User: What surface of the ubiquitin-like domain of Drosophila parkin does this antibody Fv cover?

Target: LSIYVKTNTGKTLTVNLEPQWDIKNVKELVAPQLGLQPDDLKIIFAGKELSDATTIEQCDLGQQSVLHAI

Starting design: VH: EVQLVQSGAEVKKPGESLKISCKGSGYDFTKYNYGWVRQMPGKGLEWMGLINPIFGEAEYSPSFQGQVTISADKSITTAYLQWSSLKASDTAMYYCARLGGTSAGELDSWGQGTLVTVSS VL: DIVMTQTPLSSPVTLGQPASISCRSSQSLLHSSGNNQLSWLQQRPGQPPRLLIYEASNRASGVPDRFSGSGAGTDFTLKISRVEAEDVGVYYCMQGWNRQWTFGGGTKVEIK

Here is the predicted structure of the unmutated complex.
Amino acid sequence: LSIYVKTNTGKTLTVNLEPQWDIKNVKELVAPQLGLQPDDLKIIFAGKELSDATTIEQCDLGQQSVLHAI
Amino acid sequence: EVQLVQSGAEVKKPGESLKISCKGSGYDFTKYNYGWVRQMPGKGLEWMGLINPIFGEAEYSPSFQGQVTISADKSITTAYLQWSSLKASDTAMYYCARLGGTSAGELDSWGQGTLVTVSS
Amino acid sequence: DIVMTQTPLSSPVTLGQPASISCRSSQSLLHSSGNNQLSWLQQRPGQPPRLLIYEASNRASGVPDRFSGSGAGTDFTLKISRVEAEDVGVYYCMQGWNRQWTFGGGTKVEIK
Repeated sequence: LSIYVKTNTGKTLTVNLEPQWDIKNVKELVAPQLGLQPDDLKIIFAGKELSDATTIEQCDLGQQSVLHAI
Repeated sequence: EVQLVQSGAEVKKPGESLKISCKGSGYDFTKYNYGWVRQMPGKGLEWMGLINPIFGEAEYSPSFQGQVTISADKSITTAYLQWSSLKASDTAMYYCARLGGTSAGELDSWGQGTLVTVSS
Repeated sequence: DIVMTQTPLSSPVTLGQPASISCRSSQSLLHSSGNNQLSWLQQRPGQPPRLLIYEASNRASGVPDRFSGSGAGTDFTLKISRVEAEDVGVYYCMQGWNRQWTFGGGTKVEIK
């Protein structure tokens, strides 16, 4: 699954996710690219914060969906 | 067929090191997170921590932080649990499990267990 | 930590009769997706745990329909409609909120 992660600073990252991964794995993928620790991030989809243990499959994302990292 | 096969039983003395393994087969190992669960003799289940084999950084239960090391080697589809210095209180059955499915808490495949006995 | 409390500790049951196991969590397990993040495991004597029920009420693959889960929020129930000899073992509820799994203390089902 290929999706976009946008930051507060306007940076956009393209990432490939596995359905059985969870939001913590998204943070693990993205945080190093921002010079942060995974626990420093919140992941927002459709205006709603996603919990770390939420699986990618539970998020009901499509190709090219946008997540927000704050 | 999804399988998690663990290394064999171990008899060790206090102070010795140990690394036990959990090999996944029959599926793409890197699509999942893996956890370790301790069961002390005659007791219930205790969560130890988990790892994603792509990112390689383990997340530990507070009770086990600093007590064990969880690691993985995706090239041989294997997760590991290790101690640098075993204690008699580490005597237990240790299970690996795969985190699958649509929600948190779904441990959908379990290894057969590795009995670790630590005695002088 | 989310504490999981199971009752009873032991459930001796006559073959063919129902068994009912209760699990209570210290906080709600209702996820914003609408699913209850509660699973049940079975551990037969000498065997590893096996997933029975996920999301409170969904049977895992290969689990007989005599097993059913119900409940929501903080209160959950596992029922075995007609206990068979192979159902002897220990049953655990579990949850993985915030990637920290906790288990109930277990309920031993045995034939009397």

Advisor: It covers a helix bearing parkin Lys24, Asn25, Glu28 and Leu29, the loop from Glu18 to Asp22, and a stretch from Asp52 to Gln58. Every structure and binding outcome here is a computational prediction, not a measurement. Numbering runs sequentially along each chain and follows no antibody scheme.

User: If VL R99Y is made, does binding to parkin suffer?

Advisor: Yes, predicted binding suffers badly. VL Arg99 forms a salt bridge with parkin Asp22 and lies against Lys24, Asp52 and Ala53. With tyrosine, no reliable bound arrangement emerges. The salt bridge probably outweighs any repulsion from Lys24, and a neutral ring cannot replace it.

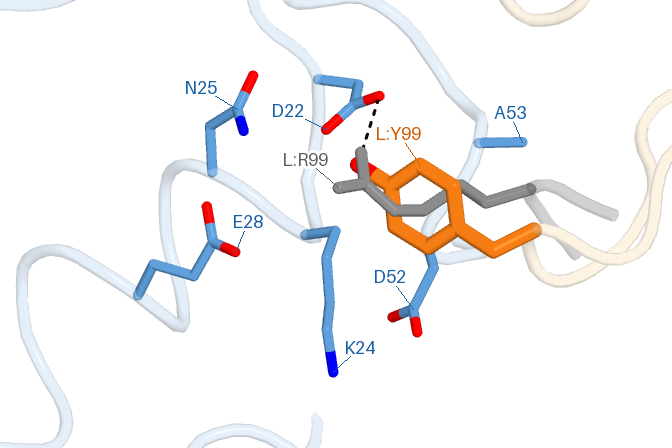
VL R99Y near parkin Asp22, Lys24 and Asp52, with the old side chain gray, the new one orange and target residues blue. Each close-up shows one of several predicted models, with close polar atoms joined by dashes; the text follows the consensus of the predictions, so the two can differ.

User: Does VL H31N disrupt binding?

Advisor: Yes, modelled binding is severely disrupted. VL His31 rests against parkin Thr54 and hydrogen-bonds to it, whereas this candidate cannot be placed with confidence. Asparagine also makes hydrogen bonds, but may lack the ring's reach and packing surface.

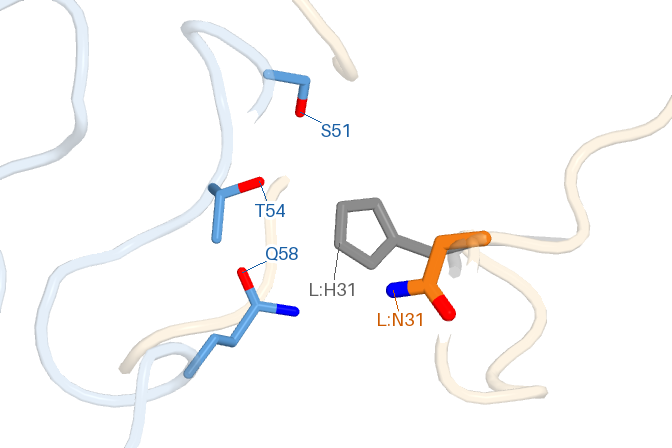
VL H31N, laid onto the earlier design's pose, near parkin Ser51, Thr54 and Gln58.

User: Is VH F55H enhancing, neutral or detrimental for affinity?

Advisor: Strongly detrimental, by prediction. VH Phe55 nestles against parkin Trp21, Asn25, Glu28 and Leu29, and histidine yields no convincing complex. Its smaller, more polar ring is probably a poor partner for the tryptophan and leucine.

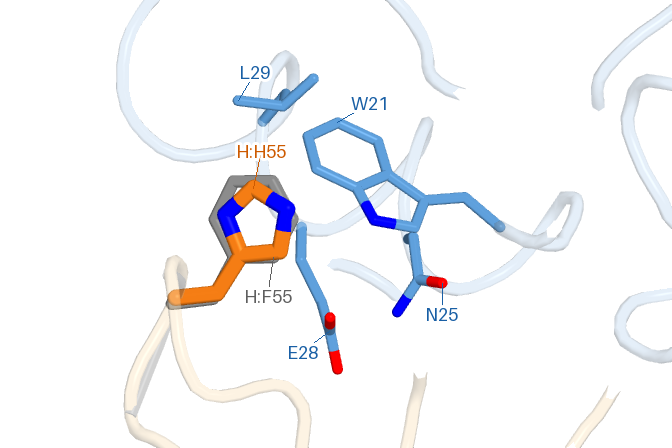
VH F55H near parkin Trp21, Asn25, Glu28 and Leu29.

User: Does binding suffer with VH T102A?

Advisor: Yes, it is expected to suffer. VH Thr102 has a backbone hydrogen bond with parkin Gln58, and with alanine the docking becomes uncertain. Threonine's branched side chain may help shape the loop, though the contacts do not establish that.

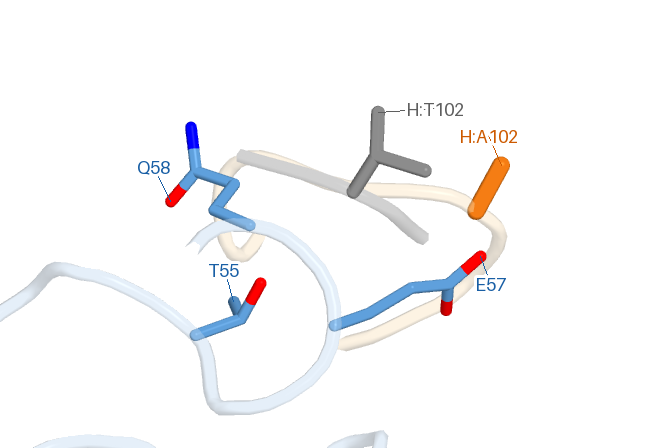
VH T102A, laid onto the earlier design's pose, near parkin Thr55, Glu57 and Gln58.

User: Is VH K31V disruptive?

Advisor: Yes, computed binding weakens. VH Lys31 lies along parkin Glu18, while the valine candidate has no dependable placement. A long, positive side chain plausibly suits that acidic neighbor better than a short, nonpolar one.

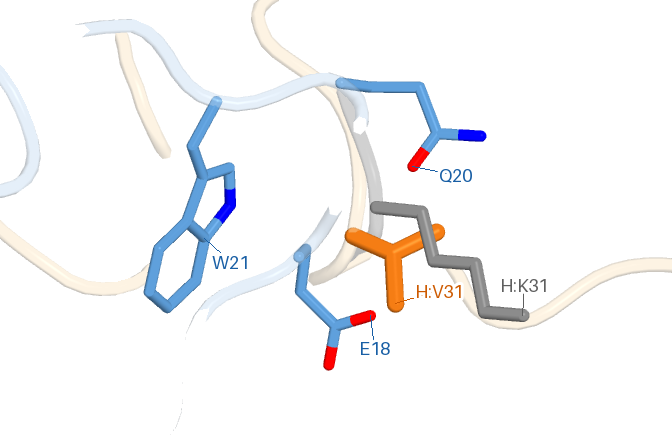
VH K31V near parkin Glu18, Gln20 and Trp21.

User: How do you classify the effect of VH T102R?

Advisor: It enhances predicted affinity, and this candidate becomes the working design. Threonine's backbone hydrogen bond with parkin Gln58 gives way to glancing arginine contacts with Thr55, Glu57 and Gln58, while VL Gln37 gains a hydrogen bond to Gln58. The benefit may come from that new bond, or from positive charge near parkin Glu57.

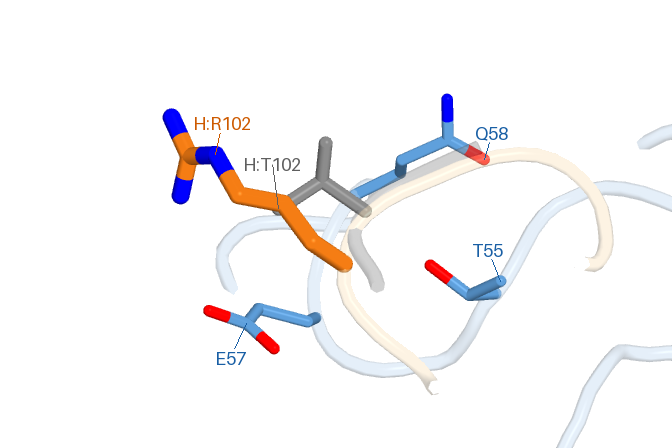
VH T102R near parkin Thr55, Glu57 and Gln58.

User: If VH F55M is added to that working design, does binding suffer?

Advisor: Yes, modelled binding falls sharply. No trustworthy complex replaces the one in which phenylalanine meets parkin Trp21 and the helix. Methionine is hydrophobic but flexible, and histidine is flat but polar, so the site seems to need both a ring and nonpolar character.

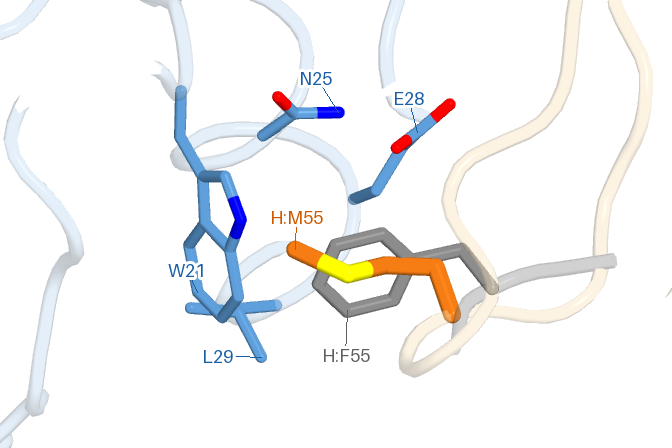
VH F55M near parkin Trp21, Asn25, Glu28 and Leu29.

User: Does VH N52D disrupt the interaction?

Advisor: Yes, the predicted disruption is large. VH Asn52 sits against parkin Asn25, and aspartate leaves the binding mode unresolved. The shape hardly changes, which points to the charge: it may be costly to bury, particularly near parkin Glu28.

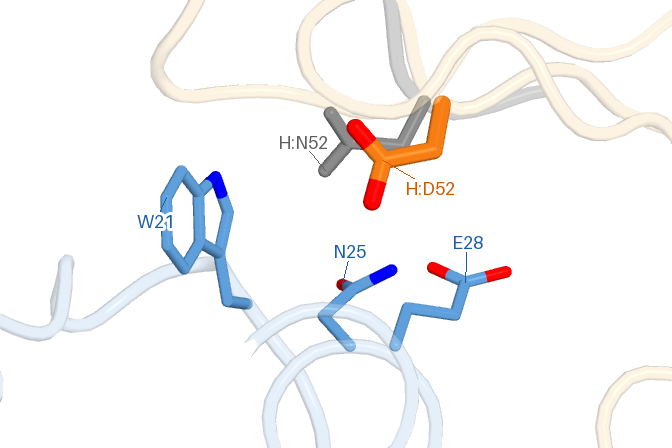
VH N52D, laid onto the earlier design's pose, near parkin Trp21, Asn25 and Glu28.

User: Is VH N33H enhancing, neutral or detrimental?

Advisor: Highly detrimental to computed affinity. VH Asn33 hydrogen-bonds to parkin Asn25, and this candidate finds no credible fit. The bulkier histidine probably cannot reproduce the amide's bonding geometry in that space.

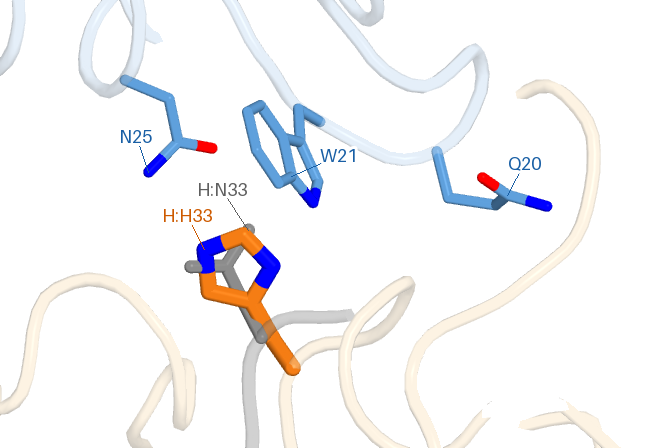
VH N33H near parkin Gln20, Trp21 and Asn25.

User: With VH T30D, does binding suffer?

Advisor: No, it is predicted to hold about steady, and the working design keeps threonine. VH Thr30 has a backbone hydrogen bond with parkin Trp21, which aspartate only brushes. That bond appears dispensable here.

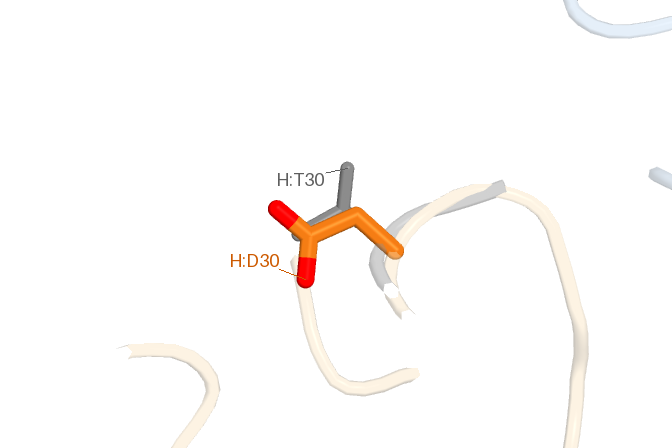
VH T30D, with no parkin residue close enough to be drawn.

User: Does VL R99N disrupt binding?

Advisor: Yes, expected binding drops steeply. Arginine pairs with parkin Asp22 and leans on Lys24, Asp52 and Ala53, while asparagine gives no well-defined complex. A large neutral residue and a small one both fare badly, suggesting a need for positive charge on a long side chain.

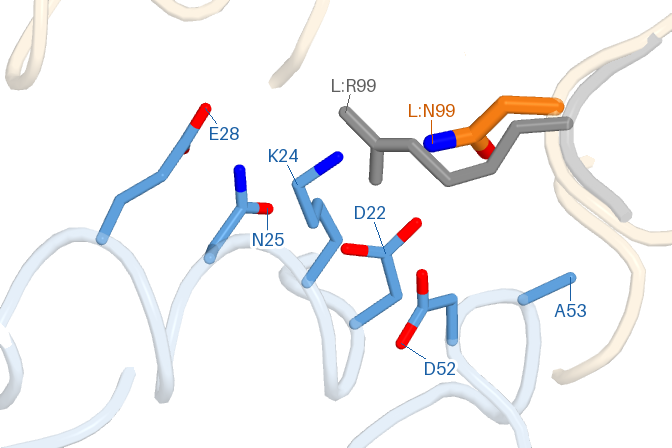
VL R99N, laid onto the earlier design's pose, near parkin Asp22, Lys24 and Asp52.

User: Which way does VH L99S move affinity?

Advisor: Downward, in the prediction. VH Leu99 only grazes parkin Gln20, and serine makes no consistent contact. VH Lys31 gains packing with Gln20 and VH Ala104 a backbone hydrogen bond with parkin Gln58, but VH Asn52 loses its packing against parkin Asn25. These scattered shifts suggest that leucine's bulk supports the binding loops.

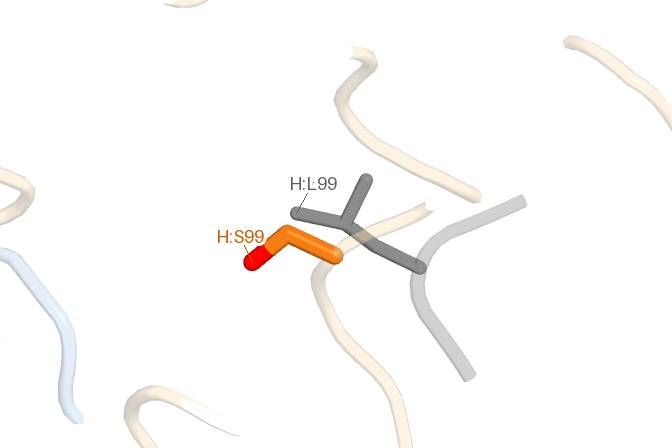
VH L99S, with no parkin residue near enough to appear.

User: If VH N33T is made, does binding suffer?

Advisor: Yes, modelled binding suffers. Asparagine's hydrogen bond to parkin Asn25 dwindles to a faint contact. VH Asn52 also stops packing against Asn25, and VH Thr30 loses its backbone bond with parkin Trp21. Threonine is probably too short to make asparagine's bond, though it does less harm than histidine.

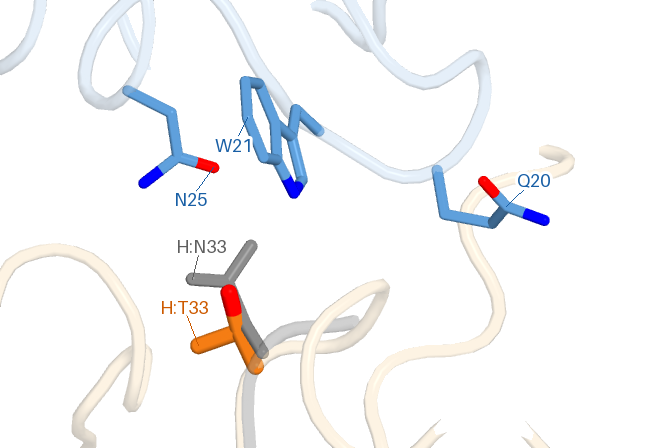
VH N33T near parkin Gln20, Trp21 and Asn25.

User: Does VH G101E disturb binding?

Advisor: Yes, predicted binding is weaker. VH Gly101 has a backbone hydrogen bond with parkin Thr55. Glutamate instead presses against parkin Gln20 and Glu57, bringing negative charges together. Repulsion and the lost bond likely cost more than the added packing returns.

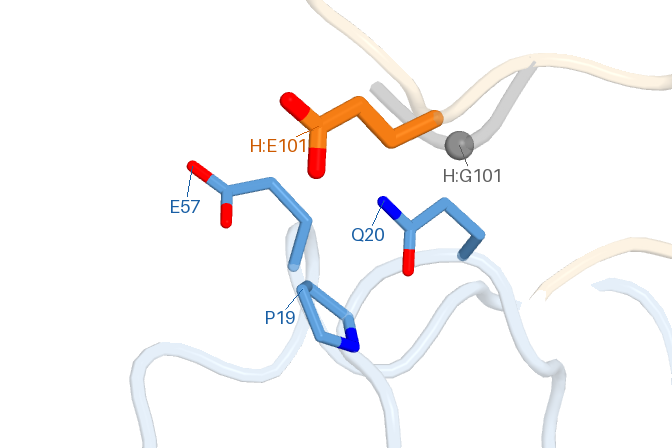
VH G101E near parkin Pro19, Gln20 and Glu57.

User: How do you classify VH E57G?

Advisor: As enhancing computed affinity, so it joins VH T102R in the working design. Glutamate and glycine alike make only marginal contact with parkin Glu28, so the contacts do not explain the gain. Removing a negative charge near Glu28 may ease repulsion.

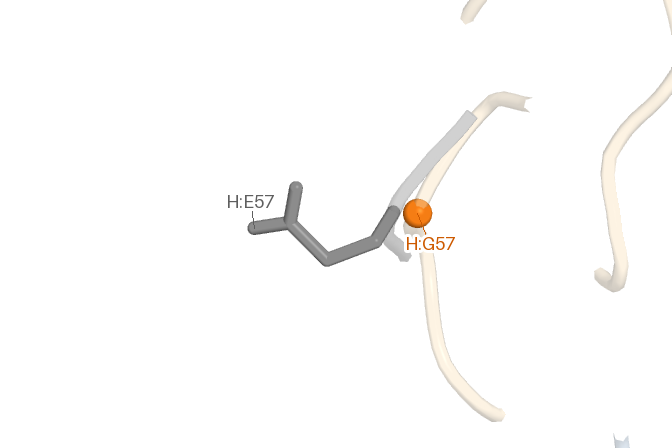
VH E57G, with no parkin residue within drawing range.

User: Does binding suffer if VL N98I is added?

Advisor: No, it is actually predicted to improve, and the substitution is kept. VL Asn98 skims parkin Ala53, while isoleucine has no persistent target contact. VL Glu55 gains a hydrogen bond to parkin Gln58, as VL His31 loses its packing against Gln58 and VL Arg99 its packing against Ala53. The benefit seems indirect, perhaps from a shift in how VL sits.

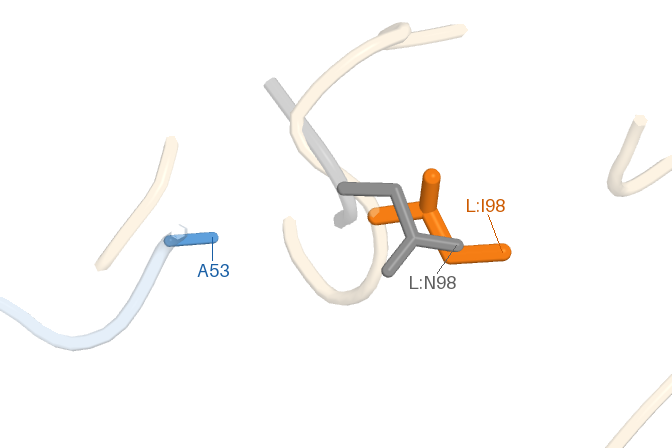
VL N98I near parkin Ala53.

User: Which design is best overall?

Advisor: The one carrying VH T102R, VH E57G and VL N98I. Its predicted binding is far better than the starting design's, and its interface is modelled with confidence.

Final design: VH: EVQLVQSGAEVKKPGESLKISCKGSGYDFTKYNYGWVRQMPGKGLEWMGLINPIFGGAEYSPSFQGQVTISADKSITTAYLQWSSLKASDTAMYYCARLGGRSAGELDSWGQGTLVTVSS VL: DIVMTQTPLSSPVTLGQPASISCRSSQSLLHSSGNNQLSWLQQRPGQPPRLLIYEASNRASGVPDRFSGSGAGTDFTLKISRVEAEDVGVYYCMQGWIRQWTFGGGTKVEIK

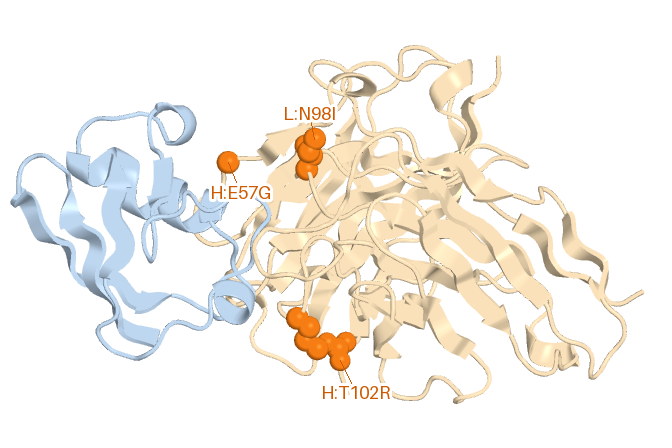
The whole final complex, with parkin pale blue, the Fv pale orange and the side chains that differ from the start as orange spheres.

User: What does this target want from a binder?

Advisor: The predictions favor a nonpolar aromatic ring at VH 55 against parkin Trp21 and Leu29, neutral asparagines at VH 33 and 52 around parkin Asn25, arginine at VL 99 for parkin Asp22, and histidine at VL 31 for parkin Thr54. They also favor keeping VH Lys31, Leu99 and Gly101. VH Glu59 retains a salt bridge with parkin Lys24, though no candidate tests it.

The predicted gains come at positions with little direct contact in the final design: arginine at VH 102, glycine at VH 57 and isoleucine at VL 98, with parkin Gln58 ending up hydrogen-bonded to VL Gln37 and Glu55. The predictions argue against negative charge near parkin Glu28 or Glu57, and against even conservative-looking substitutions at the central contacts.